# A helical minibinder against the PHF5-like protein of Giardia intestinalis

Target, PHF5-like protein: MNSLQVCRGYTGSFVGHVCSSCEGRCVSCEASERGAASCRVAQICRVCSQRPRRACVLCGLPGTTLAYYCERCVMLEKDRDGCPVRISE

Starting binder, 92 residues: SLEAMERVRRLIRLYAAEGPSEEIKMRIARTIARNFMRADMNEVNRALQAIVKEVAGGDESVANMLYDLIDQALVPVFKLLEEKERRQRANQ

Backbone model:
Amino acid sequence: MNSLQVCRGYTGSFVGHVCSSCEGRCVSCEASERGAASCRVAQICRVCSQRPRRACVLCGLPGTTLAYYCERCVMLEKDRDGCPVRISE
Amino acid sequence: SLEAMERVRRLIRLYAAEGPSEEIKMRIARTIARNFMRADMNEVNRALQAIVKEVAGGDESVANMLYDLIDQALVPVFKLLEEKERRQRANQ
């Protein structure tokens, strides 16, 4: 997991998802306590939306809930850094 | 509301039958935003997934098209919901 890269591709077309174990975690900073106050739904690029469909942004397991950025990451504009999907090196 | 979700189901069936359509996608988005403004969006997401599975009937190609539909339609839904919240704050 520590060797994963972030996609950073262009967004605007698809919402992202997280798996049940990642539910409530911010897709940028991964903090779970701030994710309970979910601030902004995360968007992902078309490539990541289809590889595979609805895979968890953080870990790649099947997604079950919507992906969010927390309030602090939105204030820091981390939601504008492109697609947050983690990909293998 | 049950009536609103039934309208969404019919639109998803139409999308599956006629193929991808921006008009149908936007009608779905507007219906959701209008009728589920205060709903838990994870529950709406789960209901949409259930409809996709029902309509696709085990056809993987159709299911993929419909998952793409609902995941794209939710983008304008969230934009509409954010706009309503911003307008409400400005009025207070």

The site lay in the target's loops, where hydrophobic F14, V15, V41 and L66 were accompanied by basic R53 and R54. Binder helix 3 supplied hydrogen bonds from N42, N45 and Q49, while helix 4 presented acidic D68 and D71, followed by nonpolar L74, V75 and F78.

All structures and outcomes described here were computed predictions, with no experimental check. Each round altered the working design, the best found up to that point. Residues belong to the binder unless assigned to the target.

## Round 1: D68->M/V75->L

The helix 4 pair D68->M/V75->L was far inferior to the starting design by the score. D68 had formed a salt bridge with target R53, and V75 had rested against target F14 and Q43. The variant could not be placed reliably, so lost charge and added bulk both remained possible causes.

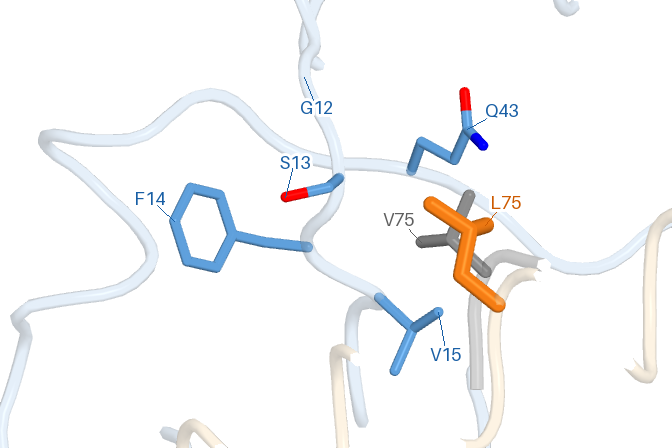
V75->L, with the old side chain in gray, the new one in orange, and target G12, S13, F14, V15 and Q43 in blue. Here and below, any dashes link polar atoms that lie close in one sampled model; some don't hold up in repeat predictions, and the text doesn't count them.

## Round 2: I70->A/E82->Q

With I70->A/E82->Q, also on helix 4, a much weaker binder was expected. I70 had only grazed target R54, and alanine made no lasting contact; residue 82 brushed target R40 both before and after. Such marginal contacts did not explain the large loss.

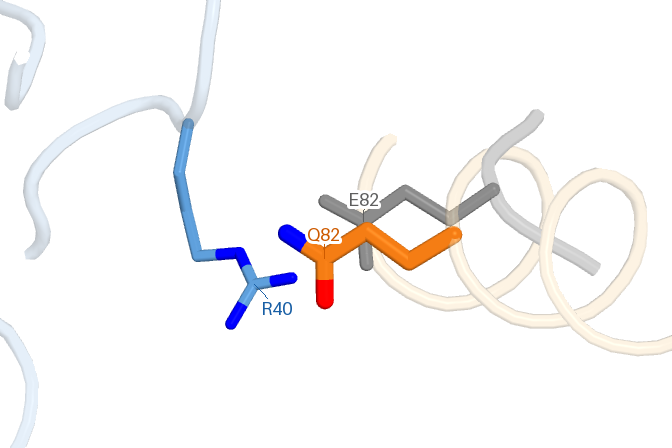
E82->Q beside target R40.

## Round 3: N42->P/D71->K/Q72->F

The score rated N42->P/D71->K/Q72->F far inferior. N42 had hydrogen-bonded to the backbone of target L66, D71 had paired with target R54, and Q72 had leaned on target F14. No dependable complex emerged. Lysine may have repelled the arginine, or proline may have disturbed helix 3.

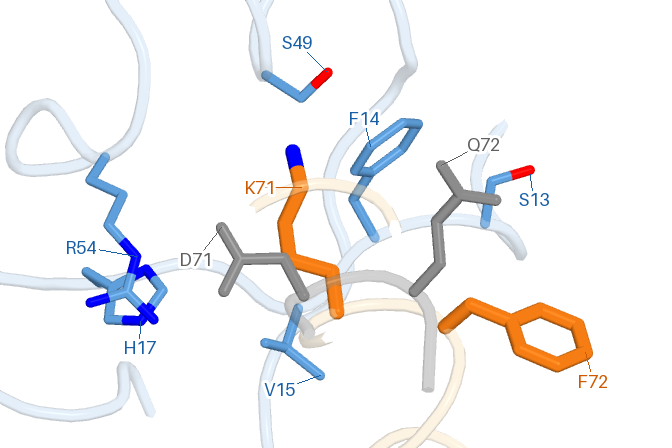
D71->K/Q72->F laid onto the earlier pose, near target F14, V15, H17 and R54.

## Round 4: N42->Y/F78->L

N42->Y/F78->L was expected to bind much more weakly. It removed the amide that bonded to the target's L66 backbone and the ring that lay against target V41 and L66. The new binding geometry was uncertain, and neither loss could be singled out.

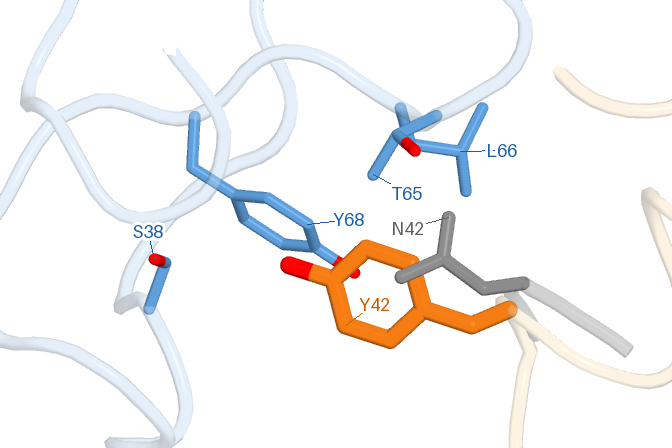
N42->Y among target S38, T65, L66 and Y68.

## Round 5: N64->E/D68->F

On helix 4, N64->E/D68->F proved far inferior by the score. F68 lay against target F14, Q50 and R53, but could not keep aspartate's salt bridge. E64 only skimmed target R53, where asparagine had packed, and Q49 lost its hydrogen bond to target R54. Aromatic packing apparently did not repay these losses.

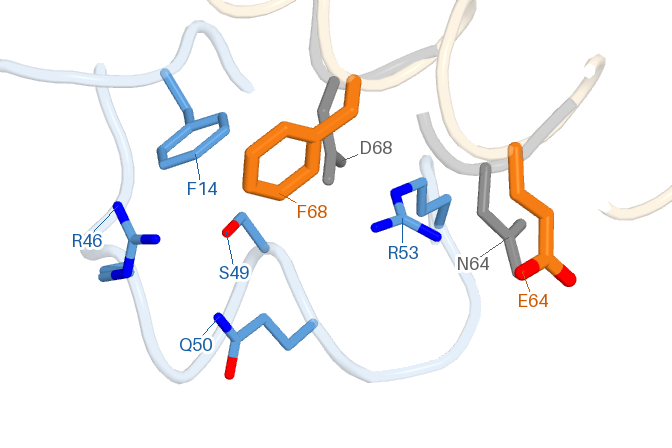
N64->E/D68->F with target F14, Q50 and R53.

## Round 6: N42->D/D71->N

Much weaker binding was predicted for N42->D/D71->N. N42 had met target T65 and L66, while D71 had joined target V15 backbone to backbone and paired with target R54. The variant found no convincing placement. Since both changes roughly preserved shape, charge or hydrogen bonding probably mattered.

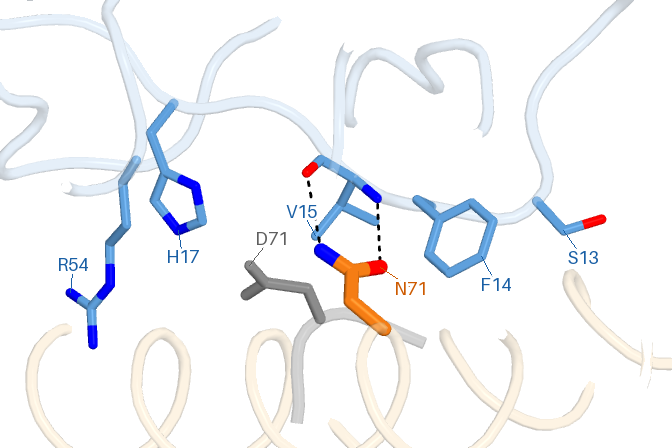
D71->N near target F14, V15, H17 and R54.

## Round 7: E3->P/E43->R/M65->R

E3->P/E43->R/M65->R was superior by the score and became the working design. These positions, on helices 1, 3 and 4, made no persistent target contact before or after. Elsewhere, R38 gained a hydrogen bond to the backbone of target C39, and V75 reached target S13. The benefit seemed indirect and could not be assigned to one change.

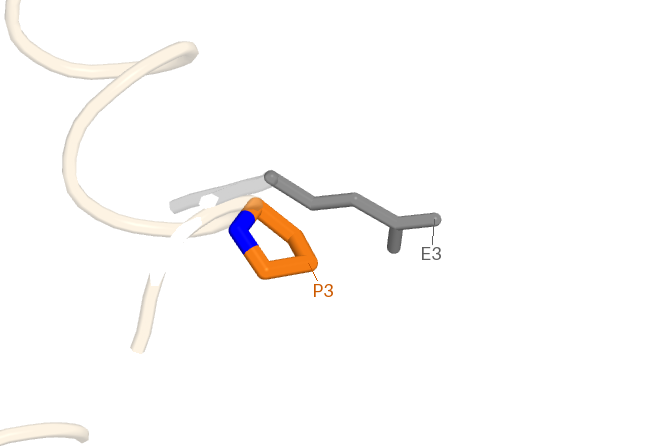
E3->P, with no target residue near enough to draw.

## Round 8: D68->N/F78->L

Against the new working design, D68->N/F78->L was expected to be a far weaker binder. Asparagine removed the charge facing target R53, and leucine shrank the side chain covering target V41 and L66. The complex was poorly defined, as it had been with F78->L in round 4, although neither round isolated that change.

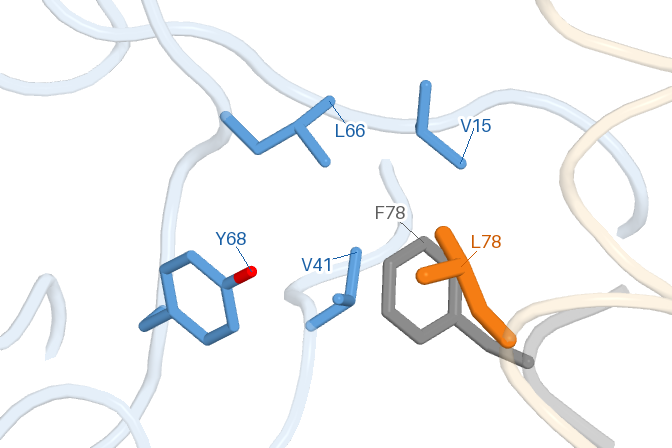
F78->L among target V15, V41, L66 and Y68.

## Round 9: D68->L/L74->Q

By the score, D68->L/L74->Q was greatly inferior. D68 had engaged target F14 and R53, and L74 had covered target V15. The new contacts were uncertain, but a hydrocarbon beside arginine and an amide beside valine were both plausible mismatches.

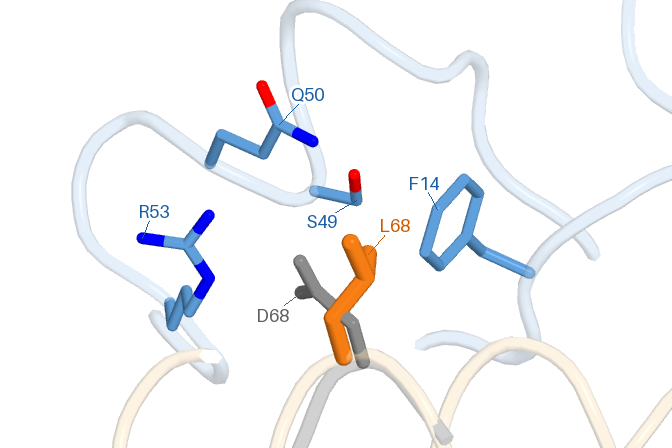
D68->L superimposed on the earlier pose, with target F14, Q50 and R53.

## Round 10: L74->K/V75->T

The neighboring changes L74->K/V75->T sharply weakened predicted binding. L74 had touched target V15, and V75 had nestled against target S13, F14 and Q43. No reliable arrangement was found, perhaps because charged and hydroxyl groups are costly to bury against this loop.

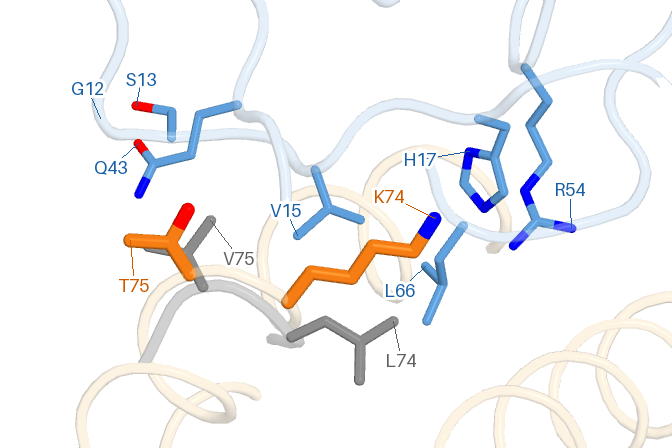
L74->K/V75->T laid onto the earlier pose, beside target S13, V15 and Q43.

## Round 11: R38->F/N42->Y/D68->E

R38->F/N42->Y/D68->E came out far inferior by the score. R38 had bonded to the target backbone at S38 and C39, and N42 at target L66. Aromatic rings may have disrupted those bonds, while glutamate lengthened the acid facing target R53. The modelled complex was too uncertain to confirm either effect.

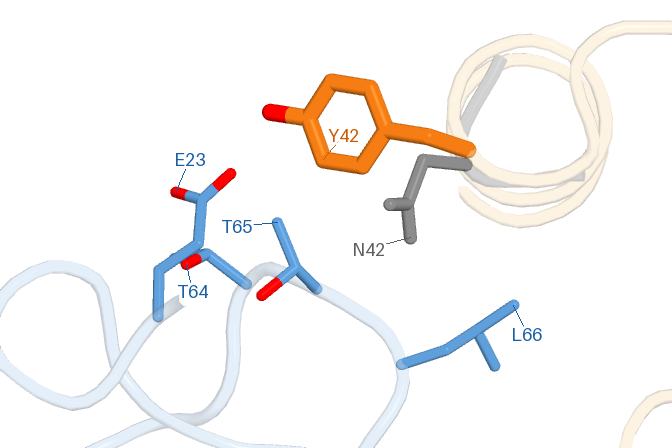
N42->Y overlaid on the earlier pose, near target E23, T64, T65 and L66.

## Round 12: D71->P/F78->N

A far weaker binder was expected from D71->P/F78->N. D71 had held target V15 and R54, and F78 had covered target V41 and L66. The variant had no settled position. Proline, lacking a backbone NH, could have distorted helix 4, and asparagine offered little hydrophobic surface.

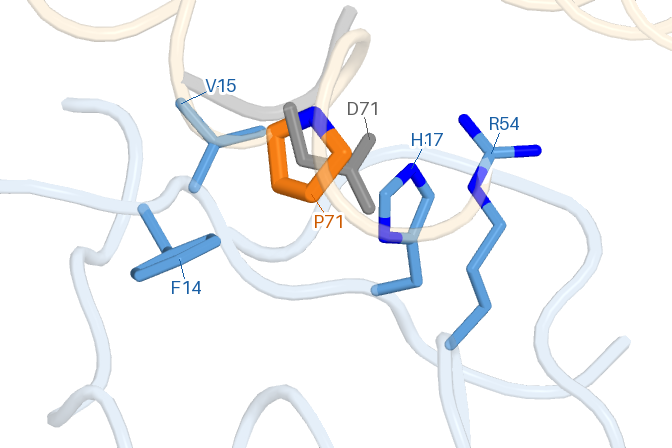
D71->P on the earlier pose, with target F14, V15, H17 and R54.

## Round 13: N64->D/I70->Q/E82->Q

The combination N64->D/I70->Q/E82->Q was much inferior by the score. In the working design, N64 lay against target R53, I70 grazed target R54, and E82 formed a salt bridge with target R40. Placement became unreliable, possibly through loss of that bridge or of isoleucine's packing within the binder.

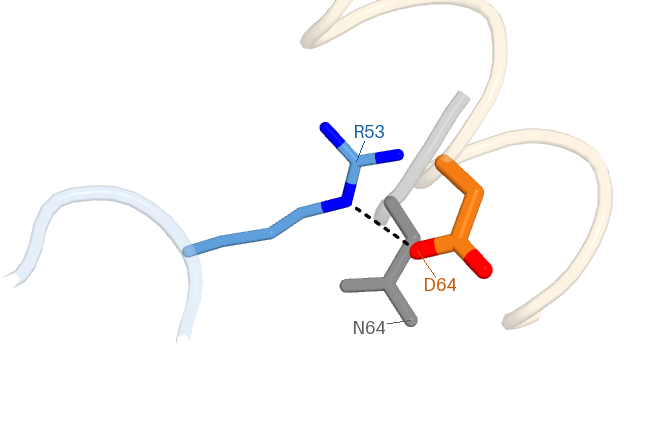
N64->D beside target R53.

## Round 14: D68->E/V75->D/F78->M

Expected binding fell steeply with D68->E/V75->D/F78->M. The original residues had spanned the target from R53 through F14 to V41 and L66, and their replacements gave no trustworthy contacts. A carboxylate at 75 beside target F14 seemed unfavorable, though the other changes may have contributed.

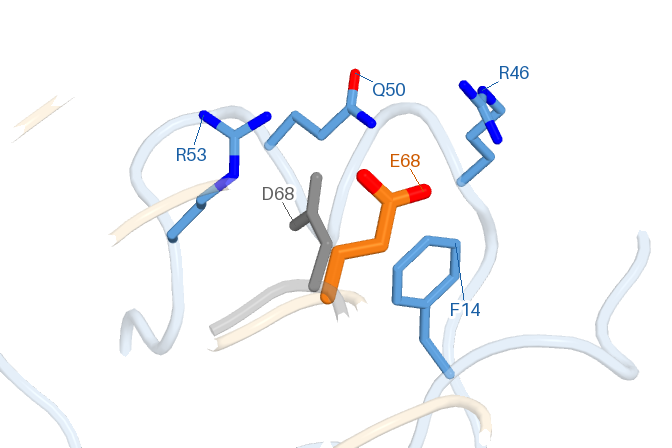
D68->E laid onto the earlier pose, near target F14, R46, Q50 and R53.

## Round 15: V75->K/F78->Y

V75->K/F78->Y was inferior by a wide margin in score. Valine had sat against target F14 and its neighbors, and phenylalanine against target V41 and L66. Both replacements brought polar groups to largely nonpolar contacts, a possible reason why no clear binding mode appeared.

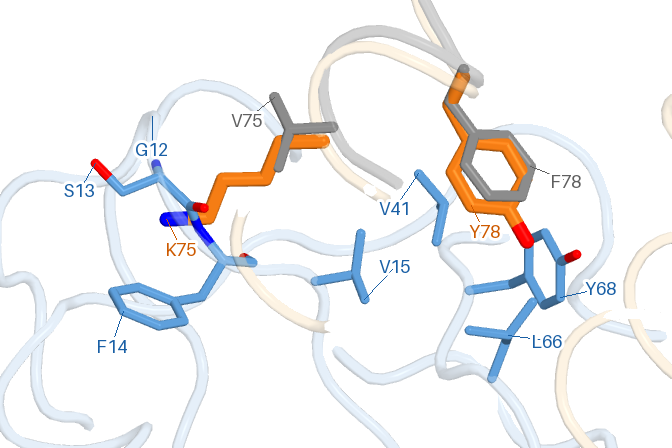
V75->K/F78->Y on the earlier pose, with target S13, F14, V41 and L66.

## Round 16: Y67->F/Q72->V

For Y67->F/Q72->V, the prediction was a much weaker binder. Y67 had lain along target R54, and Q72 along target F14; the variant's contacts were unresolved. The missing hydroxyl may have mattered, as may valine's shorter reach and lower helix propensity.

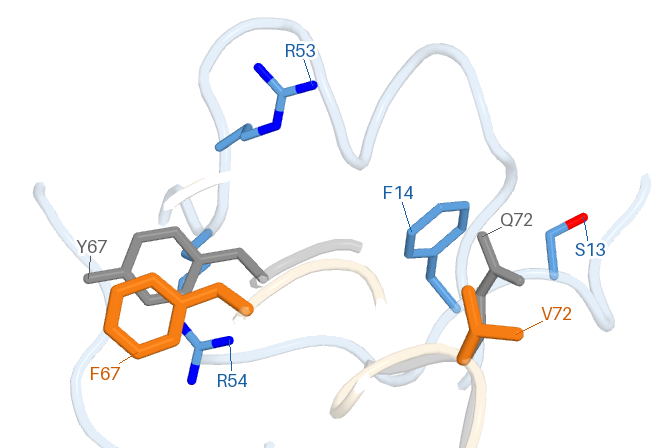
Y67->F/Q72->V near target S13, F14, R53 and R54.

## Round 17: D40->E/K53->E

On helix 3, D40->E/K53->E was expected to give a stronger binder, and both changes were carried forward. Neither position touched the target consistently in either form. F78 gained packing against target Y68, while D68 lost packing against target R53 and V75 against target S13. Added negative charge may have suited the basic site, but the contacts gave no clear explanation.

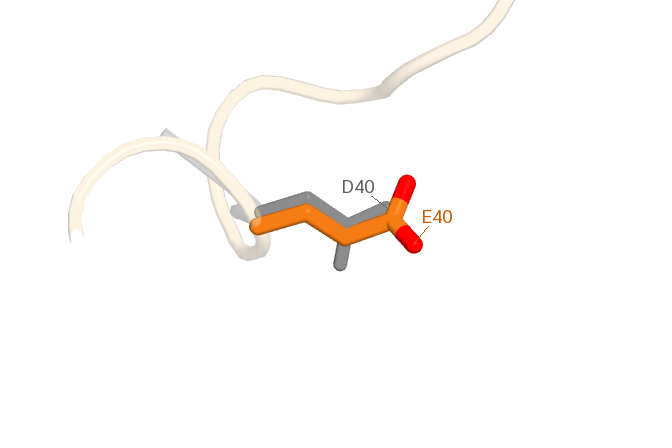
D40->E, with no target residue close enough to show.

## Round 18: R7->E/D68->S

R7->E/D68->S was superior by the score and was kept. Residue 7, on helix 1, had no stable target contact before or after. S68 gave up the salt bridge to target R53 and only brushed target F14, but E60 now paired with that arginine. Q49 lost its bond to target R54, and N64 its packing against target R53. E60 may have compensated for the missing aspartate, although neither change was tested alone.

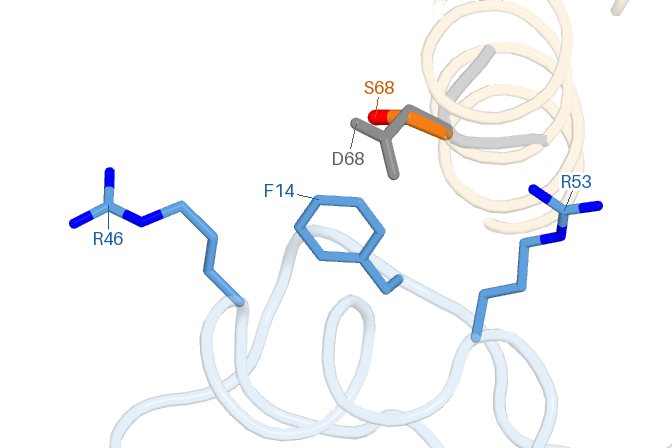
D68->S beside target F14, R46 and R53.

## The final design

The best design carried E3->P/R7->E/D40->E/E43->R/K53->E/M65->R/D68->S. It was far superior to the start by the score, and its interface was predicted with confidence.

Final sequence: SLPAMEEVRRLIRLYAAEGPSEEIKMRIARTIARNFMRAEMNRVNRALQAIVEEVAGGDESVANRLYSLIDQALVPVFKLLEEKERRQRANQ

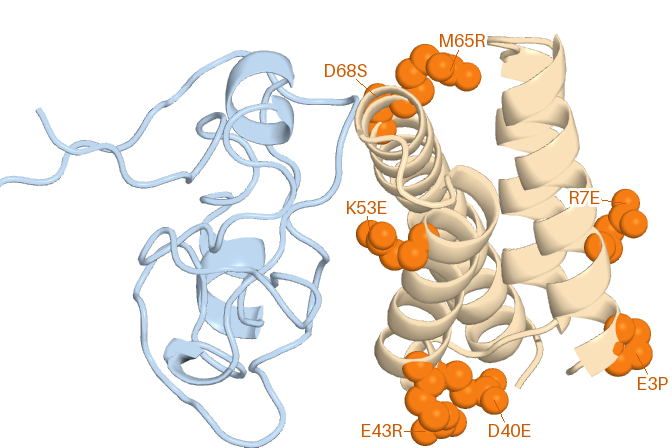
The whole final complex, with the target pale blue, the binder pale orange, and side chains differing from the start as orange spheres.

## What this target wanted from a binder

The predictions favored a nonpolar stripe on helix 4: L74 against target V15, compact V75 against target S13, F14 and Q43, and aromatic F78 against target V41, L66 and Y68. Alongside it, Q72 covered target F14, and Y67 lay against target R53 and R54.

They also favored acidic partners for the target's arginines: D71 for target R54, E82 for target R40, and E60 or D68 for target R53. Hydrogen-bonding side chains completed the interface, with R38 and N42 addressing the target backbone at C39 and L66, N45 meeting target H17 and R54, and N64 meeting target R53.

Variants that made the stripe polar or replaced N42, D71 or F78 fared badly, though every change was tested in combination. Position 68 accepted small, polar serine in a design where E60 took over its salt bridge. All other retained changes lay outside the direct contacts, so the predictions favored preserving the binding face and adjusting the surface around it.